Reading an antibody interface through its mutations

A proline set in a helix marks the site on our target, a double-stranded RNA binding protein from Crocosphaera watsonii. Its ring lies among nonpolar side chains, with charged ones around them. The binder is an antibody Fv, with chains VH and VL.

Target sequence: MDNPVGDVMNLIKKYRLKKPDFQFKKNQGKWQCTCVITLEDTQLRETALGQTKKEVKTQTARAILPILKEHLQSS

Starting design: VH: QVELVQSGAEVKKPGESLKISCKGSGYTNGDHWIGWVRQAPGKGLEWMGIIFLENSFTRYSPSFQGQVTISADKSISTAYLQWSSLKASDTAMYYCATFRVRTGRFDYWGQGTLVTVSS VL: DIALTQPASVSGSPGQSITISCTGTSSDVGDLNYVSWYQQHPGKAPKLMIYDVSKRPSGVSNRFSGSKSGNTASLTISGLQAEDEADYYCSSLASNNRGAVFGGGTKLTVL

Predicted complex (target, then binder):
Amino acid sequence: MDNPVGDVMNLIKKYRLKKPDFQFKKNQGKWQCTCVITLEDTQLRETALGQTKKEVKTQTARAILPILKEHLQSS
Amino acid sequence: QVELVQSGAEVKKPGESLKISCKGSGYTNGDHWIGWVRQAPGKGLEWMGIIFLENSFTRYSPSFQGQVTISADKSISTAYLQWSSLKASDTAMYYCATFRVRTGRFDYWGQGTLVTVSS
Amino acid sequence: DIALTQPASVSGSPGQSITISCTGTSSDVGDLNYVSWYQQHPGKAPKLMIYDVSKRPSGVSNRFSGSKSGNTASLTISGLQAEDEADYYCSSLASNNRGAVFGGGTKLTVL
Repeated sequence: MDNPVGDVMNLIKKYRLKKPDFQFKKNQGKWQCTCVITLEDTQLRETALGQTKKEVKTQTARAILPILKEHLQSS
Repeated sequence: QVELVQSGAEVKKPGESLKISCKGSGYTNGDHWIGWVRQAPGKGLEWMGIIFLENSFTRYSPSFQGQVTISADKSISTAYLQWSSLKASDTAMYYCATFRVRTGRFDYWGQGTLVTVSS
Repeated sequence: DIALTQPASVSGSPGQSITISCTGTSSDVGDLNYVSWYQQHPGKAPKLMIYDVSKRPSGVSNRFSGSKSGNTASLTISGLQAEDEADYYCSSLASNNRGAVFGGGTKLTVL
């Protein structure tokens, strides 16, 4: 079982980054989550829609995790 | 040292299924995006979609959403492009390439897989 | 629809310089901070020539340079050689950070 939220938080801790900002709102009967990770030189942002807050947080973390990894590799 | 090797050319009939592959080497882990790009005969390049090998997270171009399936097997560093029912209009060269999602660039390209779909 | 517009063809004589333009024409294209250029010879895979507007990968001749002004990116090839005859594609990061957009391609003929 994957744990994308945990994986993101592990990278945040390992690289001493600012905490991710997970923002939620309800849009046309669905939940929306936007994750923003603020880095020294840029901002990473991903959004997902789903039926529950937990689902959308997980999906948003799954989307941003590869992007965060690429950024950390290129630094 | 990154190298992408694609499966061989295919000649198919309309309605048949097909799965082509893109095997990478020179990586140290699965933390890589692979993108698929179509080029119809005599036409330009079209981005189809991307997959992150480690967790199989995918994004499709709106033009190709629902028309193909992109998948991966991270244990053998391989991405796949798959059709459940081919059409003559699927005749094209298909490239895989390493992709950088932050900047939208393709660094290393496979040699291409020619797919010909005809009666 | 193609969101990046390139001329269909350009031509030049050996030793001269030519420029290929790439103009964003829709909301699918970002602000052109991440433009790449690819060279494709007939029957061959594309090859990355320029990334991030103006950077060259290792092994690419300094005869190839990139720039942008406003909503138009440019690839310039100086000291034109016969082997430069190929198709050239620009690409950009999509405006919503969800992939790439290719231009329609430019056929370069060396006269």

Nothing here is measured: the structures come from a prediction model, and each effect on binding is a computed judgment of the modelled interface. Numbering is sequential along each chain. Every round mutates the working design, the best so far, and is compared with it.

Round 1. What happens when an acid becomes an aromatic ring, as in VH Asp31Phe? Prediction: the variant is expected to be a weaker binder and is dropped. Asp31 rests against target Lys69 and forms a salt bridge with it. Phenylalanine cannot pair with that charge, a plausible cause, although the variant cannot be placed reliably on the target.

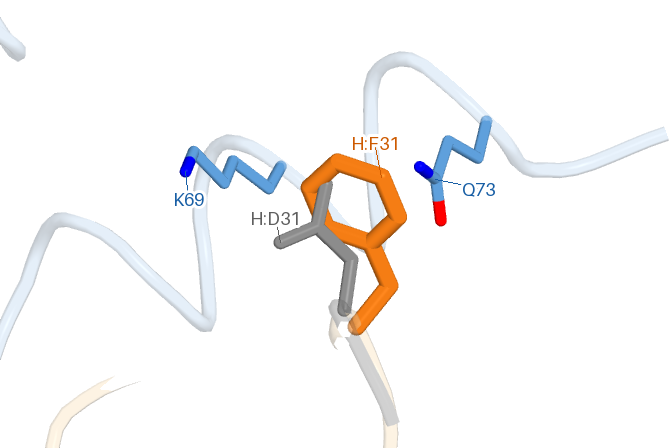
VH Asp31Phe near target Lys69 and Gln73, with the old side chain gray, the new one orange and target residues blue. These views use one predicted model apiece and draw its polar contacts as dashes; the text follows the consensus of the predictions, so the two can differ.

Round 2. What about VH Phe52Tyr + VL Ala100Val? Prediction: the pair is predicted to be harmless, but the working design stays. Tyrosine covers target Pro66 as phenylalanine does, and VL position 100 makes no lasting contact either way. Elsewhere, VH Asp31 loses target Lys69 and VH Arg102 leaves target Ile67; the contacts do not explain why this goes unpunished.

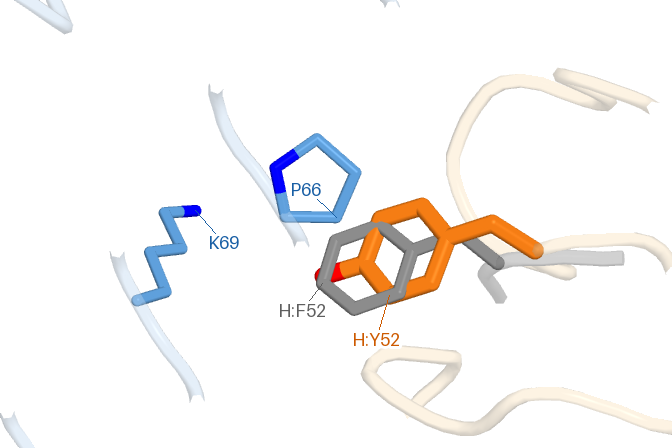
VH Phe52Tyr beside target Pro66 and Lys69.

Round 3. How does a flexible chain compare with a ring in VH Phe57Met? Prediction: binding is expected to be about the same, and phenylalanine stays. The ring touches target Arg62 and Ala63, whereas methionine reaches only Ala63. VL Arg98 gains a hydrogen bond to the backbone of target Arg45, perhaps compensating.

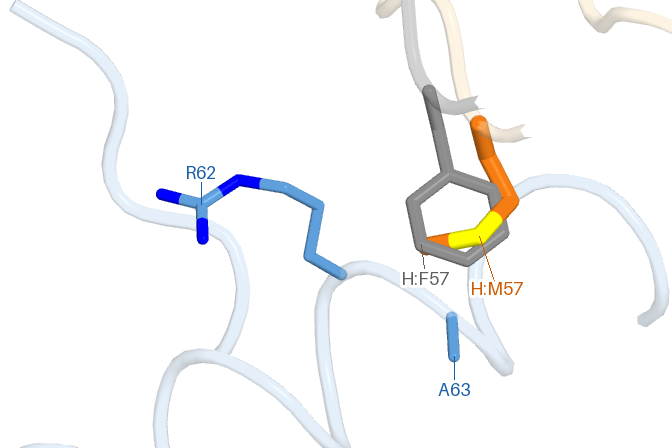
VH Phe57Met beside target Arg62 and Ala63.

Round 4. What follows from exchanging aromatics in VH Trp33Tyr? Prediction: the mutation is predicted to be harmful and is discarded. Tryptophan lies against target Pro66, while the tyrosine variant has no dependable placement. Proline rings pack well on aromatic faces, and the broader face of tryptophan may be needed here.

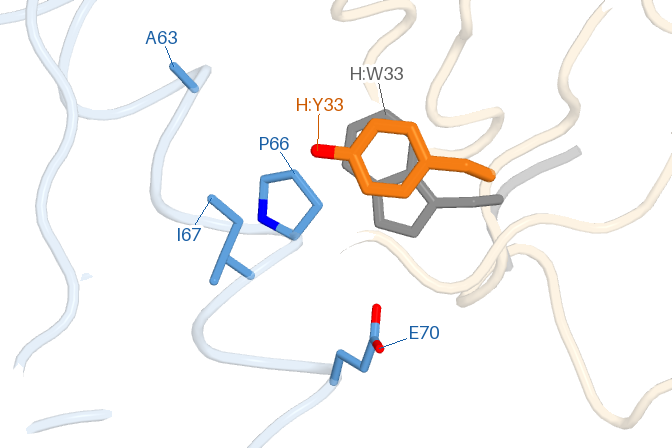
VH Trp33Tyr with target Ala63, Pro66, Ile67 and Glu70.

Round 5. What if two rings give way to other nonpolar groups, in VH Phe52Met + Phe99Leu? Prediction: we expect a weaker binder, so both rings stay. Phe52 sits on target Pro66, and Phe99 only grazes target Glu70. The variant's arrangement is uncertain. Losing an aromatic face at the proline could matter, but either mutation may be responsible.

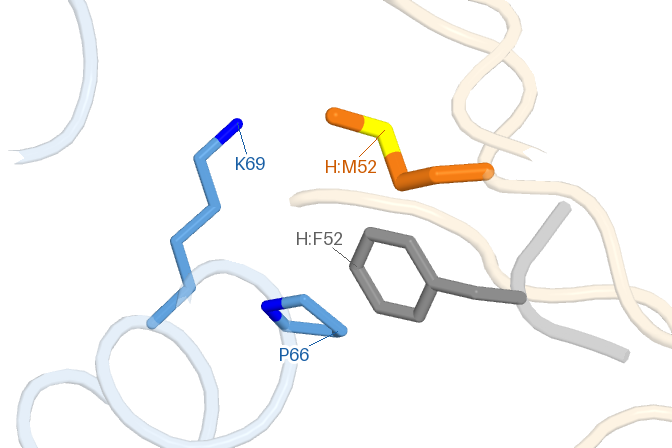
VH Phe52Met near target Pro66 and Lys69.

Round 6. Does VH His32Tyr make a difference? Prediction: it is predicted to be neutral and is not adopted. Neither side chain holds a steady contact with the target, which may explain the tolerance. Next door, VH Asp31 stops packing against target Lys69 but keeps the salt bridge.

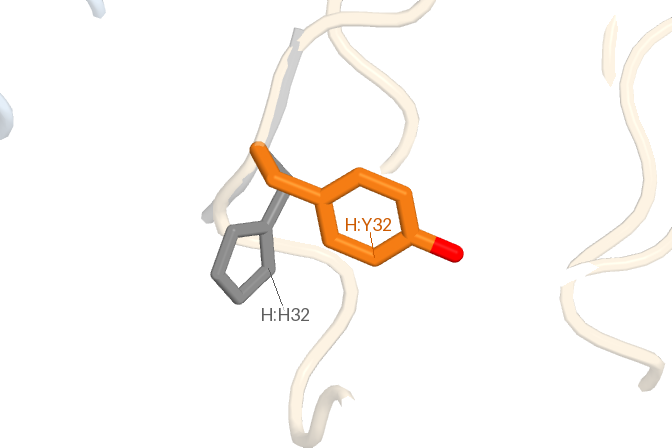
VH His32Tyr, with no target residue close enough to draw.

Round 7. What does added positive charge do in VH Val101Lys + VL Asn97Arg? Prediction: the combination is predicted to be harmful and is set aside. Val101 presses against target Ile67 while its backbone hydrogen bonds to target Glu70; Asn97 has no stable partner. Lysine may suit that nonpolar contact poorly, but the new contacts are unresolved and the arginine could also contribute.

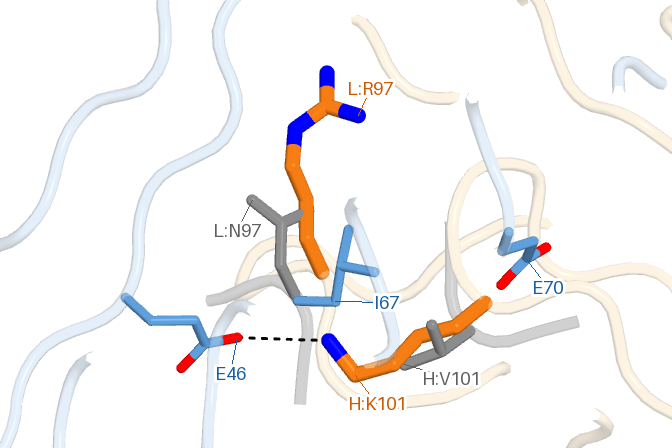
VH Val101Lys + VL Asn97Arg with target Glu46, Ile67 and Glu70.

Round 8. And if charges are removed, with VH Asp31Gln + VL Arg98Thr? Prediction: this is expected to be a weaker binder, and the working design stands. Asp31 pairs with target Lys69, and Arg98 with target Glu46. Neutral side chains can form neither salt bridge, a likely reason, though no trustworthy structure emerges and the two effects cannot be separated.

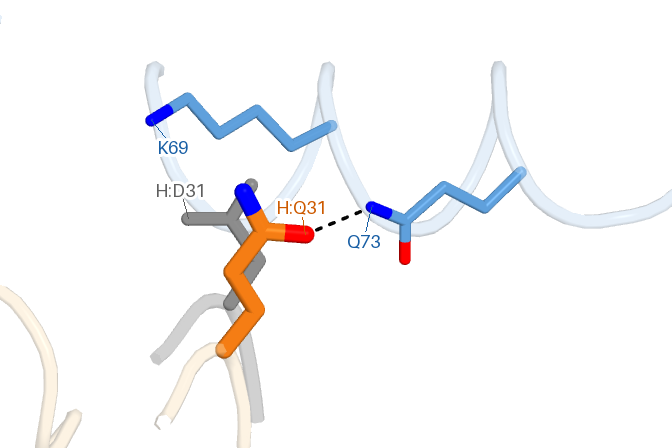
VH Asp31Gln near target Lys69 and Gln73.

Round 9. What would you expect of VH Phe99Asp? Prediction: it is predicted to be very harmful and is rejected. Phe99 merely brushes target Glu70, and the variant cannot be positioned with confidence, so contacts explain little. The ring may support the CDR-H3 loop from within, or an acid may be unwelcome near Glu70.

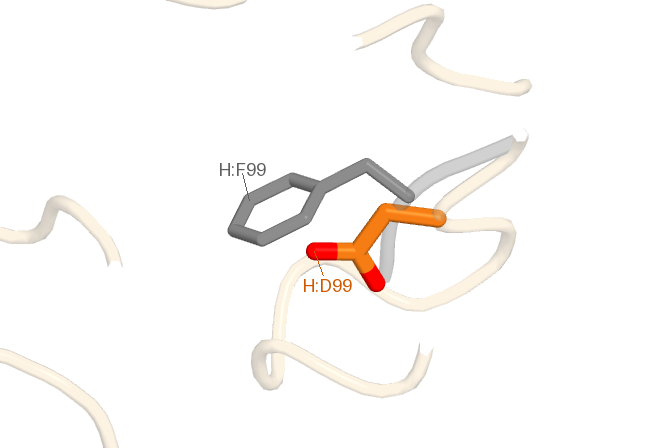
VH Phe99Asp laid onto the earlier design's pose, with no target residue close enough to draw.

Round 10. How do two tyrosines fare, in VH Phe57Tyr + Arg102Tyr? Prediction: together they are predicted to be harmless, with no gain to carry forward. Tyr57 keeps target Ala63 but loses Arg62. Arg102 lies along target Leu44, Ile67 and Glu70; Tyr102 trades Ile67 for packing and a hydrogen bond with target His71, retaining the backbone bond to Glu70. Gains and losses may cancel.

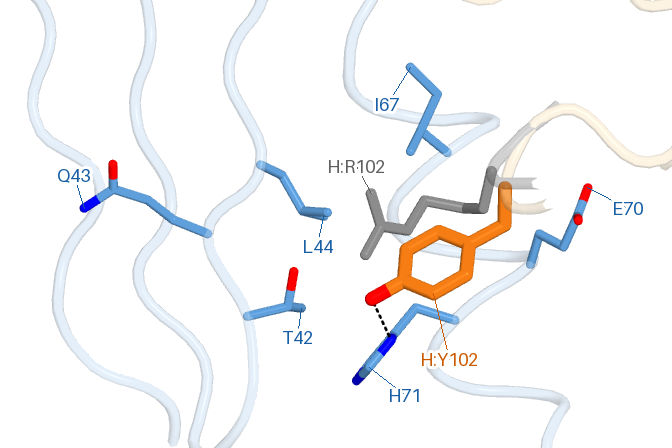
VH Arg102Tyr among target residues including Leu44, Ile67, Glu70 and His71.

Round 11. What about a short amide there, VH Arg102Asn? Prediction: the variant is expected to be a stronger binder and becomes the working design. Asparagine gives up packing against target Leu44 and Ile67, keeps the contacts with Glu70, and adds a hydrogen bond to the backbone of Ile67. A short polar group meeting the target's main chain seems worth more here than arginine's long, flexible reach.

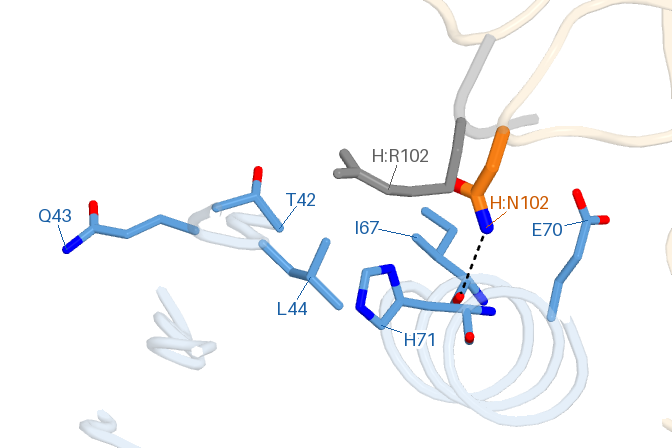
VH Arg102Asn among target residues including Leu44, Ile67, Glu70 and His71.

Round 12. What comes of giving a glycine a side chain, in VH Gly30Asn? Prediction: the mutation is predicted to be helpful and is kept. Neither residue touches the target consistently, so contacts offer no explanation. Asparagine might restrain the CDR-H1 loop, which carries VH Asp31 and Trp33.

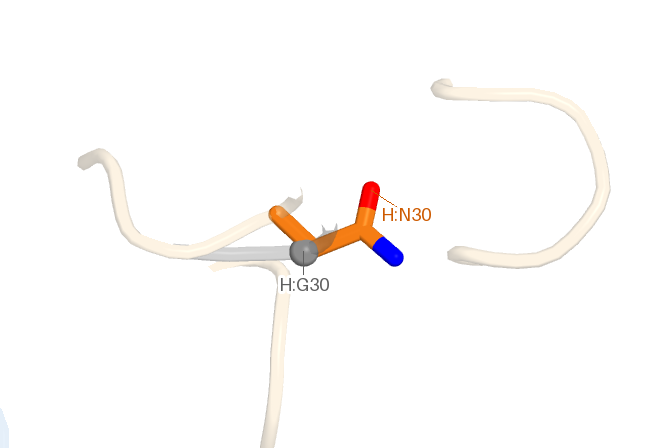
VH Gly30Asn, with no target residue near enough to show.

Round 13. What if one side chain shrinks and another grows, in VH Phe57Val + Thr103Tyr? Prediction: a stronger binder is expected, and both mutations enter the working design. Phe57 by now touches only target Ala63, while valine meets Arg62, Ala63 and Pro66. Thr103 skims target Glu70, and tyrosine skims Ser75 too. VH Arg100 also gains a salt bridge to Glu70. Compact valine may fit the helix better, but this round isolates neither mutation.

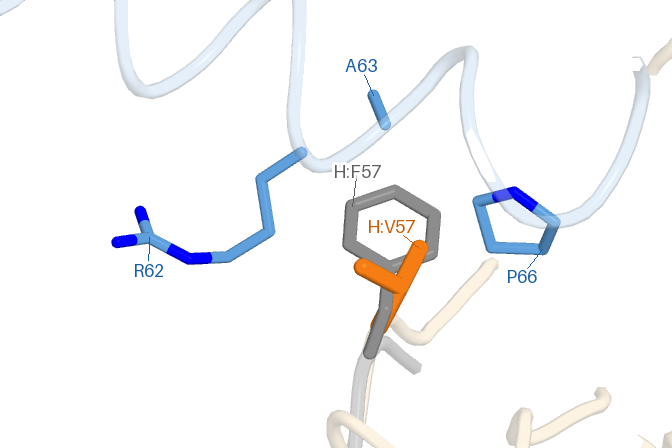
VH Phe57Val beside target Arg62, Ala63 and Pro66.

Round 14. Where does VH Trp33Arg + VL Asn97Met lead? Prediction: it is expected to be a much weaker binder and is dropped. Arginine replaces tryptophan's packing on target Pro66 with a hydrogen bond to its backbone, and methionine loses asparagine's faint touch on target Ile67. VH Phe52 gains Ile67, but VH Asp31 loses target Lys69 and VH Asn102 stops packing against target Glu70. Together with round 4, this suggests that tryptophan's broad face is hard to replace.

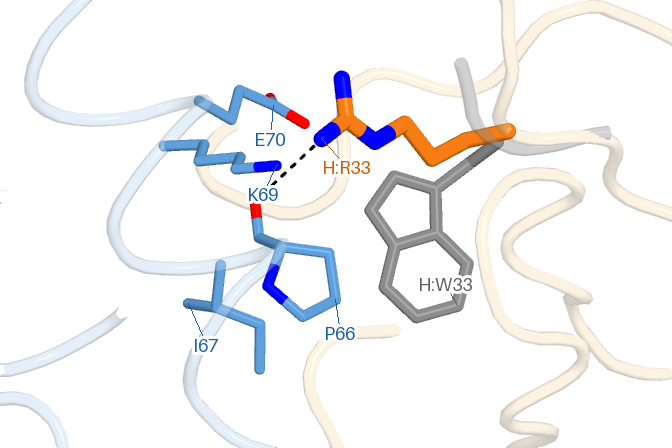
VH Trp33Arg with target Pro66, Ile67, Lys69 and Glu70.

Round 15. How would you judge VH Asp31Trp + Phe52Leu? Prediction: the pair is predicted to be severely harmful, so neither is retained. It removes both the acid facing target Lys69 and a ring covering target Pro66. Either loss could account for the result, and the model is too unsure of the complex to describe new contacts.

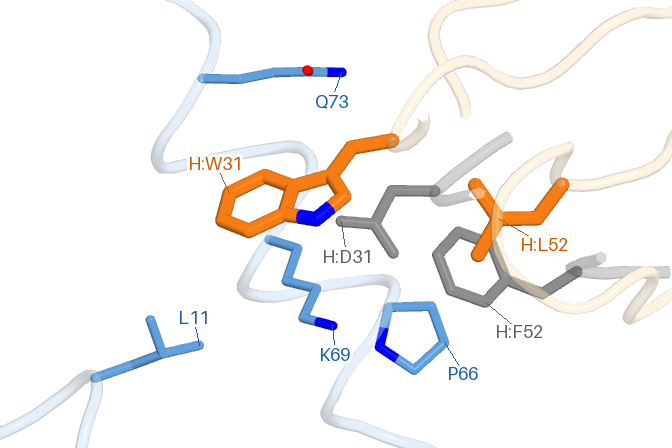
VH Asp31Trp + Phe52Leu with target Leu11, Pro66, Lys69 and Gln73.

Round 16. What of a reversion paired with a new charge, VH Tyr103Thr + VL Gly30Lys? Prediction: the pair is predicted to be helpful and is carried forward. Threonine still grazes target Glu70 but no longer Ser75, and VL position 30 has no steady contact before or after. VH Arg100 loses its packing and salt bridge with Glu70. These contacts do not explain the gain, though they suggest that bridge is dispensable.

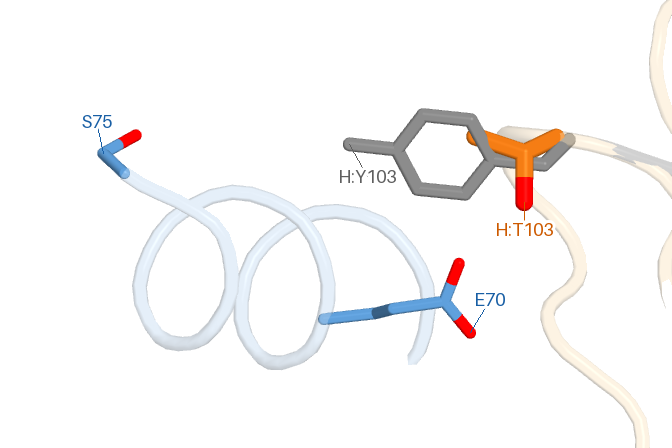
VH Tyr103Thr near target Glu70 and Ser75.

Round 17. What happens when two valines grow, in VH Val57Tyr + Val101Leu? Prediction: a far weaker binder is expected, and both valines stay. Val57 now touches only target Arg62, and tyrosine adds Ala63 and Pro66. Leu101 preserves valine's contacts with target Ile67 and Glu70. VH Trp33 gains a hydrogen bond to Glu70 and VH Phe52 reaches target Lys69, but VH Asn102 loses its bond to the Ile67 backbone. Extra bulk may displace that bond; tyrosine's tolerance in round 10 casts suspicion on leucine without proving it.

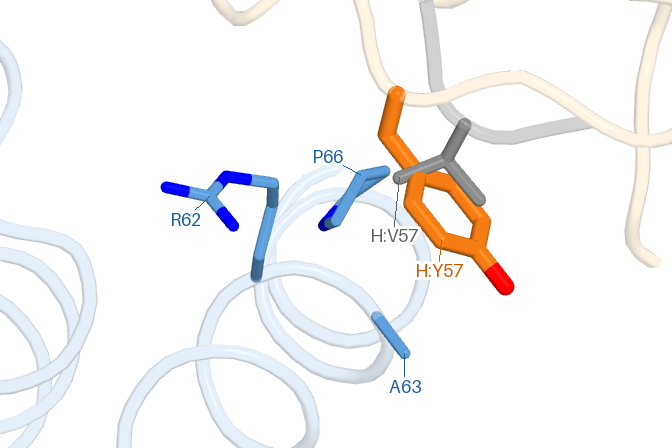
VH Val57Tyr beside target Arg62, Ala63 and Pro66.

The best design overall is the one from round 16, carrying VH Gly30Asn + Phe57Val + Arg102Asn and VL Gly30Lys. It is expected to be a much stronger binder than the starting design, and its interface is predicted with moderate confidence.

Final design: VH: QVELVQSGAEVKKPGESLKISCKGSGYTNNDHWIGWVRQAPGKGLEWMGIIFLENSVTRYSPSFQGQVTISADKSISTAYLQWSSLKASDTAMYYCATFRVNTGRFDYWGQGTLVTVSS VL: DIALTQPASVSGSPGQSITISCTGTSSDVKDLNYVSWYQQHPGKAPKLMIYDVSKRPSGVSNRFSGSKSGNTASLTISGLQAEDEADYYCSSLASNNRGAVFGGGTKLTVL

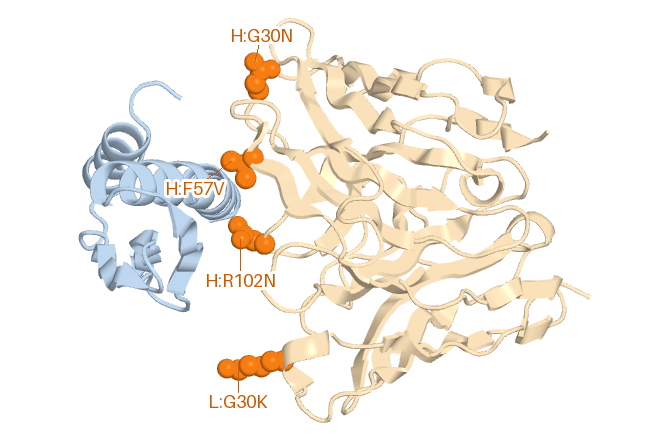
The whole final complex, with the target pale blue, the binder pale orange and side chains that differ from the start as orange spheres.

So what does this target want? The predictions favor aromatic faces around target Pro66: tryptophan at VH 33, and phenylalanine or tyrosine at VH 52. They favor compact residues at target Ile67 and Glu70, where VH Val101 supplies nonpolar packing and VH Asn102 bonds to the target's backbone. Opposite charges flank this core, VH Asp31 meeting target Lys69, and VH Arg59 and VL Arg98 meeting target Glu46. At target Arg62, VH Asn55 bonds to the backbone, and valine serves at the more tolerant VH 57.

The predictions argue against removing the acid at VH 31 or the rings at VH 33, 52 and 99, and against enlarging or charging VH 101, although the evidence at 52 and 101 comes only from paired mutations. They also give no reason to chase contacts for their own sake, since a variant can touch more of the target and still be predicted to bind far less well.